Minibinder design against dTDP-4-dehydrorhamnose 3,5-epimerase

The target was bacterial dTDP-4-dehydrorhamnose 3,5-epimerase.

Target sequence: MSFNESAQKKYAVQDYKPKRAIEGLEIVQLKRFNDDGGSMTELLRLDDGMAQALKGFKALQINYSVMEPLAIKAFHLHQRQTDVWYVPPADKLLLVVADVRKGSPSEGLVQRIVLGDGNSRLVRIPPGVAHGARNLRPATPTAIIYFVDVQFSTDETCDEGRLPWDHFGAQVWEVERG

Starting binder sequence: MSESERDAEDAREARAILARLYGADAVRMAWADDDDGILNVVVVIGDDPDDLDPTVYRVTPAELLAVFRAMAR

A model of the two together, with the target as the first chain:
């Protein structure tokens, strides 16, 4: 069957193959233990700093960050540092990650991941994967707890690289609509 | 008042609040559309190359005003 010219120019068959994930990006589902008075979630269990659930990750610094309603903070990029992010299930955050590692099997891949929003997950973000976030909530701040394997420094060992917030296109921050 | 006139008024009021909170030289604002044709304002706070991270908003003028009214006295 032939389509008219305007349709034919934009025609594409939907690809239902599973999308590749960024190499080394890891999502770990956490367990919540409930009782009559609330809940507890274990984030990391450490043995001499080594996280049992994240092979090869040594937690050397833990940060608590708050994002204001609707704010974007992006992009952060590390040469050596792995980030492990957690957003409480009562909060909601859009995480955008992009693989800028030259020669990576997933080079150029951009992923959008909603954290919190009723789920308790860790996201491991390896070095060379750019990452940024948007608080999707219009009136409520969102908490981020994140663990890193490189301690912050302002000297020549500083590993706090940056790319512009719109480096992968401003559209990565738009709310997806059907 | 038309929707475009209300958007412009909201953006002007938001700009005034932002200038008080951060100083006029630390804030950049621009108009932008998204893919759905919804008119947004892009606000960059801390547009200093020596700054750690700028904070960015890409929101409607009404959303921008609501956020920064809540921060202002």
């Amino acid at each position: 069957m032939s389509f008219n010219e305007s349709a034919q120019k934009k025609y594409a068959v939907q690809d239902y193959k599973p999308k590749r994930a960024i190499e080394g990006l890891e999502i770990v589902q956490l367990k919540r233990f409930n009782d009559d008075g609330g809940s507890m979630t274990e984030l990391l269990r450490l043995d001499d700093g080594m996280a049992q659930a994240l092979k090869g990750f040594k937690a050397l610094q833990i940060n608590y960050s708050v994002m204001e309603p609707l704010a974007i903070k992006a992009f952060h990029l590390h040469q050596r540092q792995t980030d492990v992010w957690y957003v409480p299930p009562a909060d909601k955050l859009l995480l955008v990650v992009a693989d800028v590692r030259k020669g990576s099997p997933s080079e150029g891949l951009v992923q959008r991941i909603v954290l919190g929003d009723g789920n308790s997950r860790l996201v491991r973000i390896p070095p060379g994967v750019a990452h940024g976030a948007r608080n999707l909530r219009p009136a409520t701040p969102t908490a981020i707890i994140y663990f890193v394997d490189v301690q912050f420094s302002t000297d020549e060992t500083c590993d706090e690289g940056r790319l512009p917030w719109d480096h992968f296109g401003a559209q990565v921050w738009e709310v997806e609509r059907g | 008042m038309s929707e475009s006139e209300r958007d412009a008024e909201d953006a002007r009021e938001a700009r005034a609040i932002l200038a008080r909170l951060y100083g006029a030289d630390a804030v950049r604002m621009a108009w932008a559309d998204d893919d759905d044709g919804i008119l947004n304002v892009v606000v960059v706070i801390g547009d200093d190359p020596d700054d750690l991270d700028p904070t960015v908003y890409r929101v409607t003028p009404a959303e921008l005003l609501a956020v920064f009214r809540a921060m202002a006295r």

All structures and binding effects described here were computed, and none was measured.

The first step made Val56Phe and Tyr57Leu in the binder's third strand. Val56 had formed a backbone hydrogen bond with the target's Ile72 and packed against Ile72 and Trp165, while Tyr57 lay against the target's Leu70 and Ala71. The pair was predicted to make the binder far less sticky than the starting design, which remained the current lead. No reliable binding mode emerged. Reshaping two adjacent side chains may have disturbed the strand's pairing with the target.

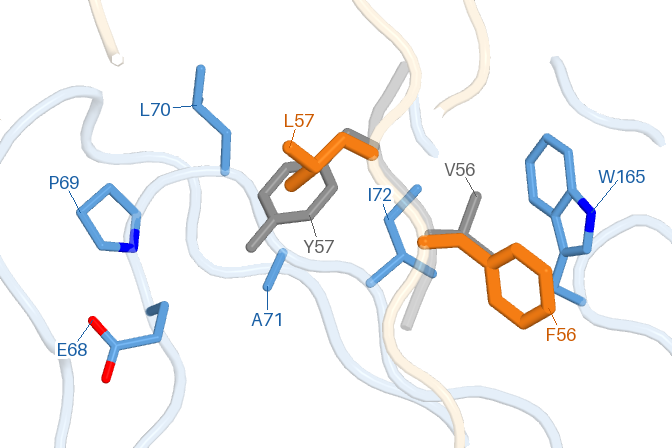
Val56Phe and Tyr57Leu near the target's Leu70, Ala71, Ile72 and Trp165, with old side chains gray, new ones orange and target residues blue. These views use one predicted model apiece and draw its polar contacts as dashes; the text counts only contacts that most of the models share.

The next step combined Val42Leu, in the second strand, with Glu63Asp, in the second helix. The old residues had touched the target's Trp165 and Leu70, respectively. In predicted binding, this was a large setback from the current lead. Leu42 still met Trp165, while the shorter Asp63 only grazed Leu70. Such small contact changes did not explain the size of the loss.

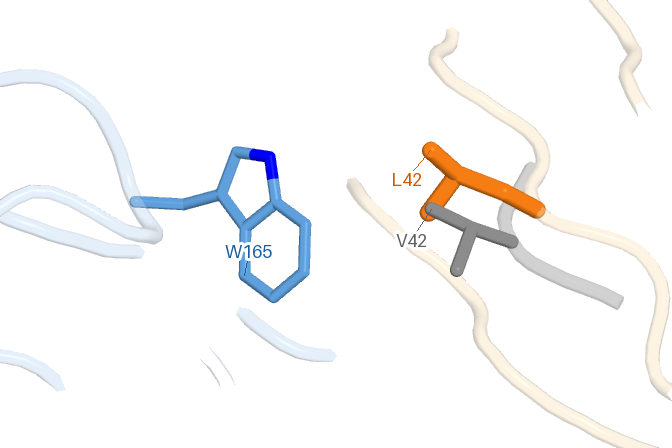
Val42Leu beside the target's Trp165.

The Asn40Leu and Arg58Tyr variant was built from the current lead. Asn40, in the second strand, had no lasting target contact. Arg58, in the third, had a backbone hydrogen bond to the target's Arg134, packing on Trp165 and a salt bridge with Glu174. The variant was the stronger predicted binder and became the current lead. Tyr58 kept the Arg134 and Trp165 contacts, packed against Ala170 and Glu174, and hydrogen-bonded to Glu174, although the binder's Thr55 and Glu63 lost their packing on the target's Lys73 and Leu70. A ring with a polar tip probably suited this partly hydrophobic patch. Leu40 stayed off the interface but could have helped through the fold.

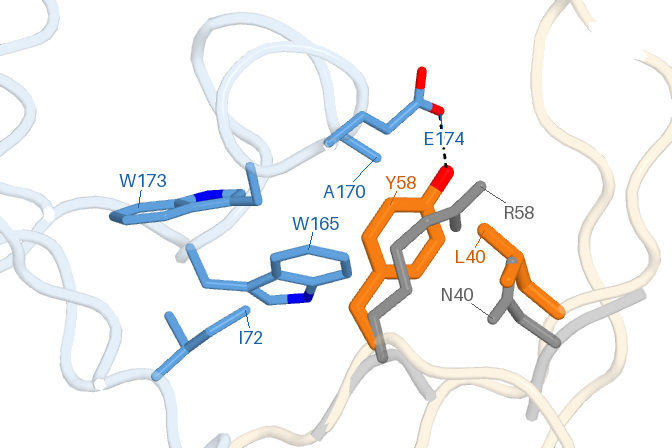
Arg58Tyr and Asn40Leu, with the target's Trp165, Ala170, Trp173 and Glu174.

Asp34Lys and Glu63Val followed. Asp34, in the first strand, had rested against the target's Glu174 despite their like charges, and Glu63 now only skimmed the target's Leu70. The mutations made the modelled binder less sticky than the current lead. Lys34 packed on Glu174 without forming a salt bridge, and Val63 remained marginal. Removing the charge repulsion might have been expected to help, and the contacts left the loss unexplained.

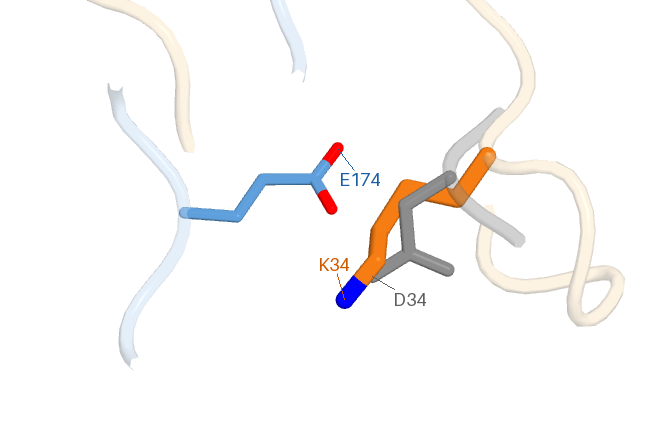
Asp34Lys beside the target's Glu174.

Ser4Glu was then paired with Tyr58Pro. Ser4, in the first helix, had no regular target contact, whereas Tyr58 engaged the target's Arg134, Trp165, Ala170 and Glu174. For computed binding, this was a long way backward from the current lead, and the binder could not be placed with confidence. Proline was the likelier cause, since it lacks both the aromatic ring and a backbone NH, and fits poorly within strands.

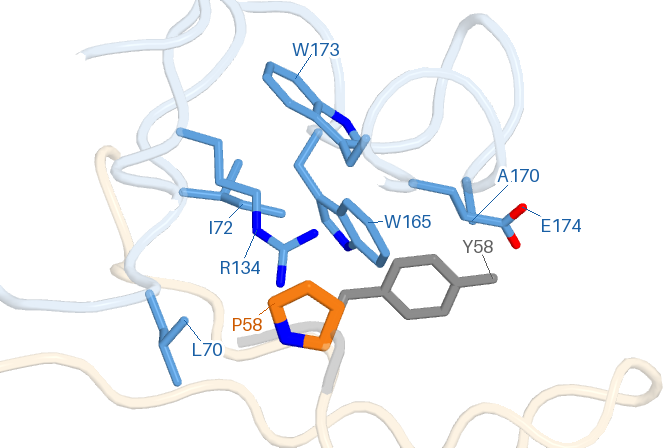
Tyr58Pro among the target's Arg134, Trp165, Ala170 and Glu174.

Another variant of the current lead carried Tyr57Val and Glu63Phe. Tyr57 had covered the target's Leu70 and Ala71, with Glu63 at the fringe of Leu70. This variant was predicted to be a much weaker binder, and its position on the target was uncertain. Valine favors strands but may have been too small to replace the ring. The bulky Phe63 could also have contributed.

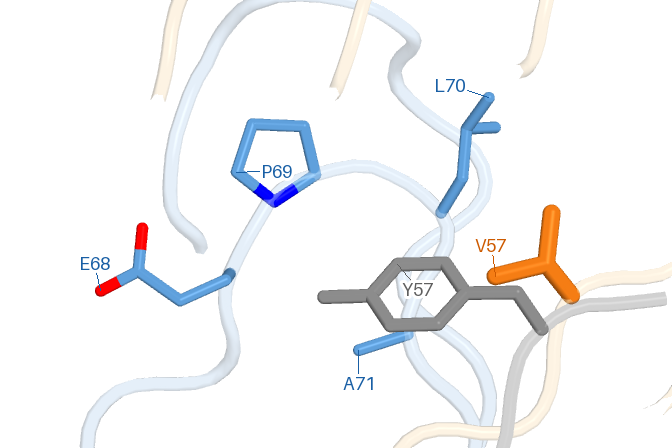
Tyr57Val, laid onto the earlier design's pose, near the target's Pro69, Leu70 and Ala71.

Tyr57Met and Tyr58His changed both of the third strand's tyrosines. The first had packed on the target's Leu70 and Ala71, and the second had spanned Trp165, Ala170 and Glu174. Together they left the binder far less sticky than the current lead in the prediction, with no dependable complex. Flexible methionine and the smaller, more polar histidine probably could not reproduce the two broad packing surfaces.

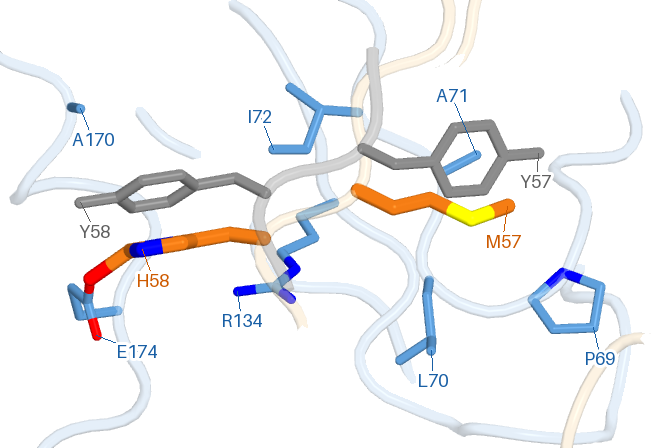
Tyr58His and Tyr57Met, with the target's Leu70, Ala71, Arg134, Ala170 and Glu174.

The following step made Asp53Lys and Tyr58Phe. Asp53, in the loop before the third strand, had salt bridges with the target's Lys73 and Arg162, plus a backbone hydrogen bond to Lys73. Tyr58 had hydrogen-bonded to the target's Glu174. Predicted binding fell far below that of the current lead, and no trustworthy placement was found. Lys53 would have faced two positive charges, and Phe58 lacked the hydroxyl, so either mutation could have been responsible.

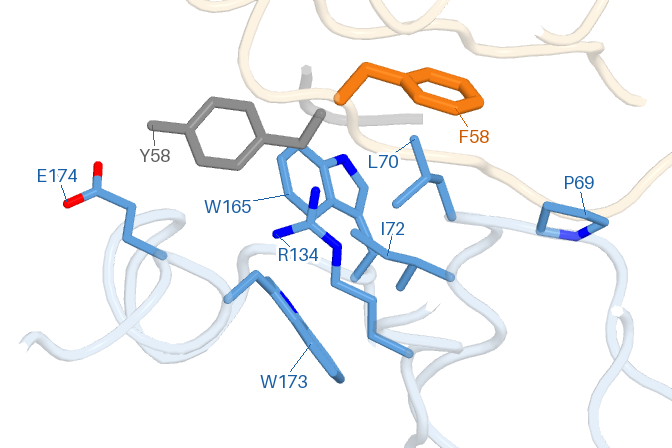
Tyr58Phe, laid onto the earlier design's pose, near the target's Arg134, Trp165 and Glu174.

Val42Thr and Tyr58Glu were introduced into the current lead at two positions that had both packed on the target's Trp165. The result was a much weaker binder by prediction. Both new residues still touched Trp165, and Glu58 kept the backbone bond to the target's Arg134, but it lost Ala170 and brought a negative charge close to Glu174. The binder's Thr55 regained packing on the target's Lys73, while Asp34 lost its packing on Glu174. Charge repulsion and more polar surroundings for Trp165 were plausible causes.

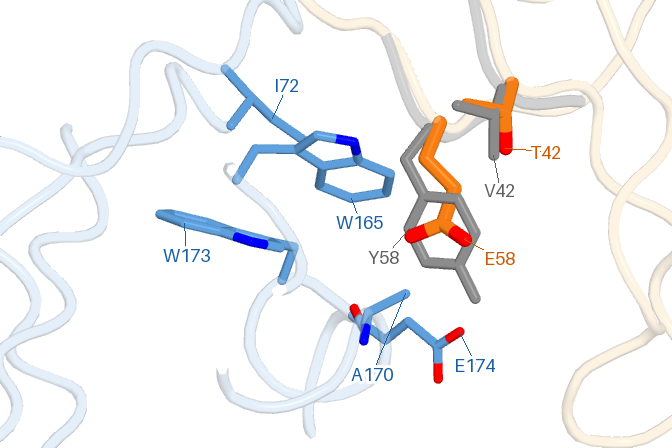
Tyr58Glu and Val42Thr, with the target's Trp165, Ala170 and Glu174.

Next came Tyr57Thr and Val67Pro. Both old residues had packed against the target's Leu70, Tyr57 from the third strand and Val67 from the second helix. The mutations were expected to make the binder much less sticky than the current lead, and they yielded no convincing bound structure. Threonine offered little hydrophobic surface, and proline may have distorted the helix.

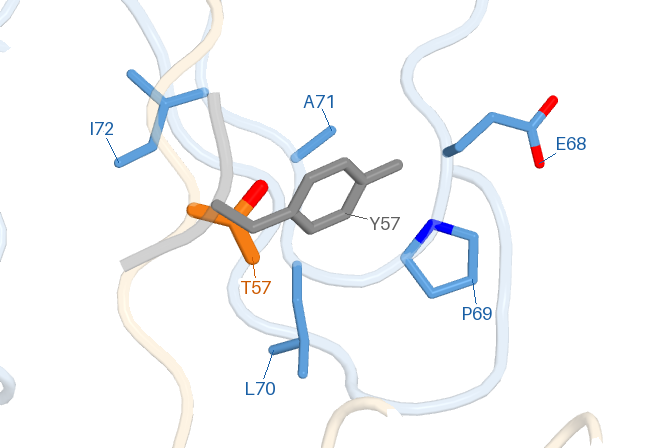
Tyr57Thr, laid onto the earlier design's pose, near the target's Pro69, Leu70 and Ala71.

Asp36Gln was tried with Val59Gly. Asp36, in a loop, had made no persistent target contact, while Val59, in the third strand, had packed on the target's Leu70. In terms of modelled binding, this was a setback from the current lead. Neither new residue held a target contact. The binder's Val67 picked up the target's Pro138, but Asp34 and Met71 lost their packing on the target's Glu174 and Glu68. Glycine probably left a gap beside Leu70 and loosened the strand.

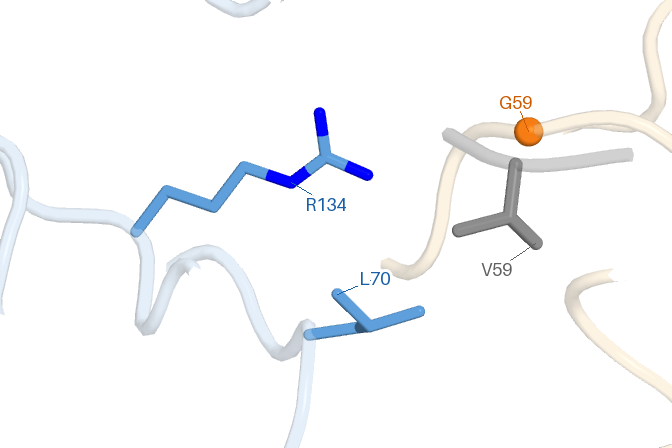
Val59Gly near the target's Leu70 and Arg134.

A further variant of the current lead joined Val56Phe with Val67Met. Val56 had paired its backbone with the target's Ile72 and touched Trp165, and Val67 had rested on the target's Leu70. It was predicted to be by far the weaker binder. Phe56 kept both contacts and added packing on Ile72, while Met67 moved from Leu70 to the target's Pro69. The binder's Thr55 gained the target's Ala71, and Met71 lost the target's Glu68. The larger side chains may have shifted the fit, so added contacts did not guarantee a better interface.

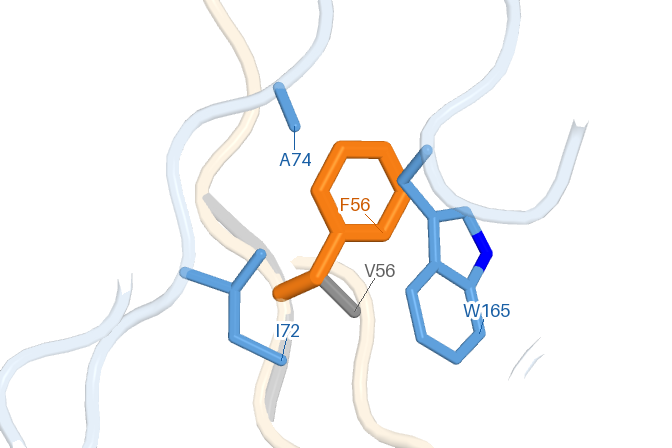
Val56Phe with the target's Ile72, Ala74 and Trp165.

Asp34Gly and Glu63Asp altered the acid lying against the target's Glu174 and the one brushing its Leu70. They made the binder about as sticky as the current lead in the prediction and were not kept. Gly34 hardly reached Glu174, the binder's Asp35 took up packing there, and Asp63 packed on Leu70. Neither original side chain seemed essential. This also pointed to Val42Leu as the cause of the second step's loss, although the surrounding sequence differed.

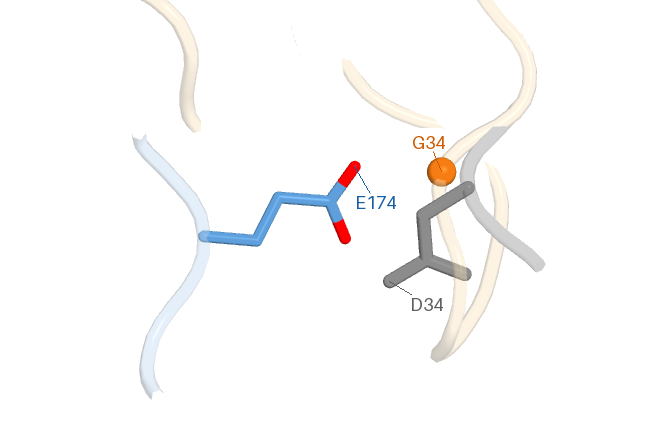
Asp34Gly beside the target's Glu174.

Asp34Ile was then combined with Val56Leu. Asp34 had sat against the target's Glu174, and Val56 had contacted the target's Ile72 and Trp165. For predicted binding, this was a large retreat from the current lead, leaving no well-defined complex. As with phenylalanine, a residue larger than valine may have crowded position 56, though a hydrophobic Ile34 beside Glu174 could also have hurt.

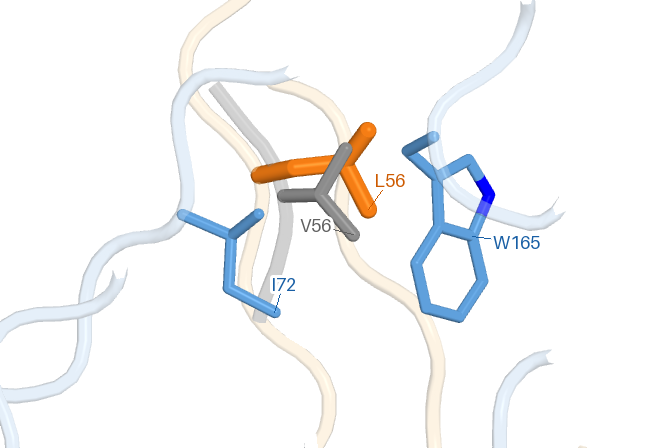
Val56Leu near the target's Ile72 and Trp165.

The Glu9Ala and Asp35Ser variant was also built from the current lead. Glu9, in the first helix, had no steady contact with the target, and Asp35, in a loop, made only glancing contact with the target's Glu174. The variant was computed to be the stronger binder and became the current lead. Ser35 formed both backbone and side-chain hydrogen bonds to Glu174, so replacing a like charge with a small donor was the likely benefit. Ala9 remained away from the target but may have steadied its helix.

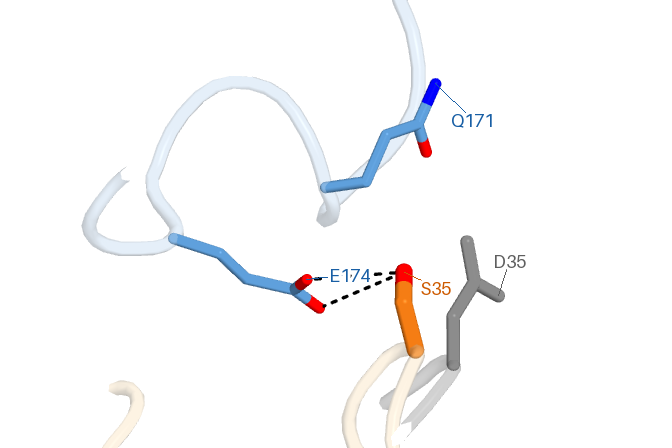
Asp35Ser with the target's Gln171 and Glu174.

Asp7Asn, in the first helix, and Asp33Glu, in the first strand, changed two residues without sustained target contacts. They left the modelled binder roughly as sticky as the current lead and were not carried forward. Neither new residue engaged the target, although the binder's Tyr58 lost its packing on the target's Glu174. Conservative changes outside the interface apparently mattered little.

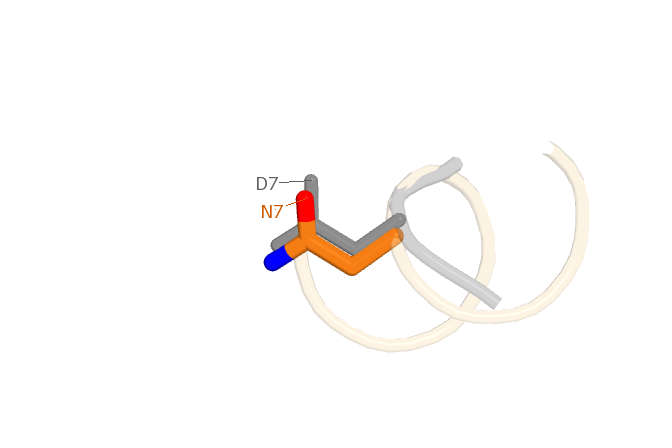
Asp7Asn, with no target residue close enough to be drawn.

Asp53Glu was made together with Thr55Ile. Asp53 had formed salt bridges with the target's Lys73 and Arg162, and Thr55, in the third strand, now hydrogen-bonded to Lys73. In predicted binding, the pair was a major loss relative to the current lead, and no credible docking remained. Glutamate kept the charge but had a longer reach, while isoleucine removed a hydroxyl. Either may have upset the polar network around Lys73.

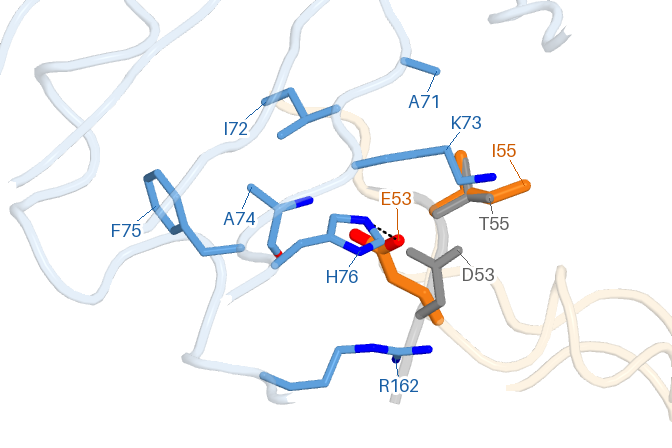
Asp53Glu and Thr55Ile near the target's Lys73, His76 and Arg162.

Asp34Tyr and Tyr57Ile were placed on the current lead, where Asp34 had touched the target's Glu174 and Tyr57 its Leu70 and Ala71. The variant was predicted to bind far more weakly and had no reliable position on the target. Isoleucine, like the other replacements at 57, probably could not stand in for the flat ring, though Tyr34 may have shared the blame.

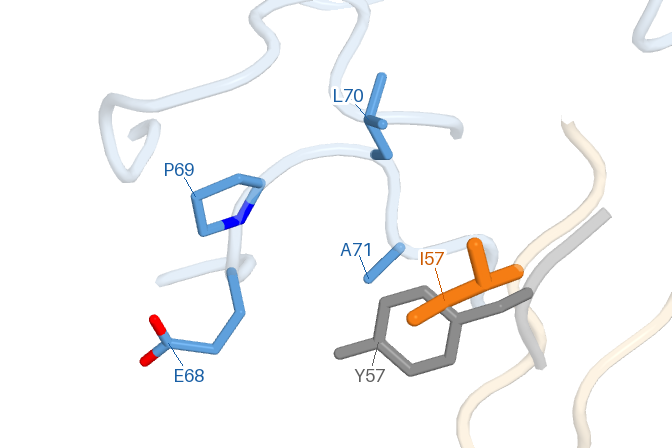
Tyr57Ile near the target's Pro69, Leu70 and Ala71.

The best design overall carried Glu9Ala, Asp35Ser, Asn40Leu and Arg58Tyr. It was predicted to bind far better than the starting design, with a confidently modelled interface.

Final binder sequence: MSESERDAADAREARAILARLYGADAVRMAWADDSDGILLVVVVIGDDPDDLDPTVYYVTPAELLAVFRAMAR

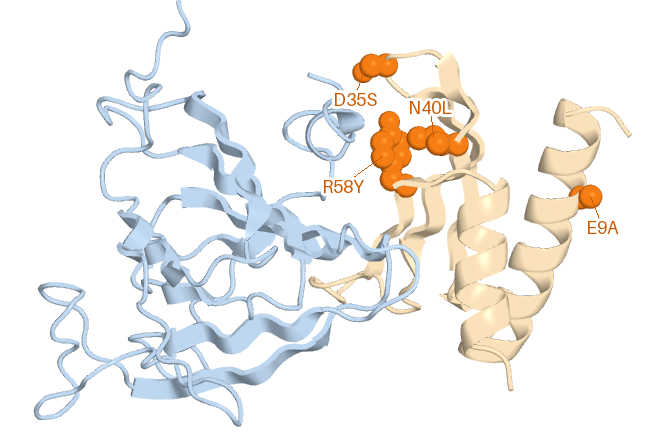
The whole final complex, with the target pale blue, the binder pale orange and the side chains that differ from the start as orange spheres.

Because mutations came in pairs, the preferences at single positions remained inferences. The predictions favored an interface built on the binder's third strand, with a compact Val56 pairing its backbone with the target's Ile72, and Tyr57 covering the target's Leu70 and Ala71. The binder's Val59 and Val67 added hydrophobic packing on Leu70, and Val42 did so on the target's Trp165. At binder position 58 they favored tyrosine, which packed on Trp165 and the target's Ala170 while hydrogen-bonding to its Glu174.

Among polar contacts, the predictions favored a small neutral donor, Ser35, facing the target's Glu174, and the short acid Asp53 with the hydroxyl of Thr55 facing the target's Lys73 and Arg162 patch. Binder positions 34 and 63 tolerated smaller residues. The predictions argued against larger side chains at 42 and 56, non-aromatic ones at 57, acids at 35 and 58, a positive charge at 53, glycine at 59, and proline in the contacting strand or helix.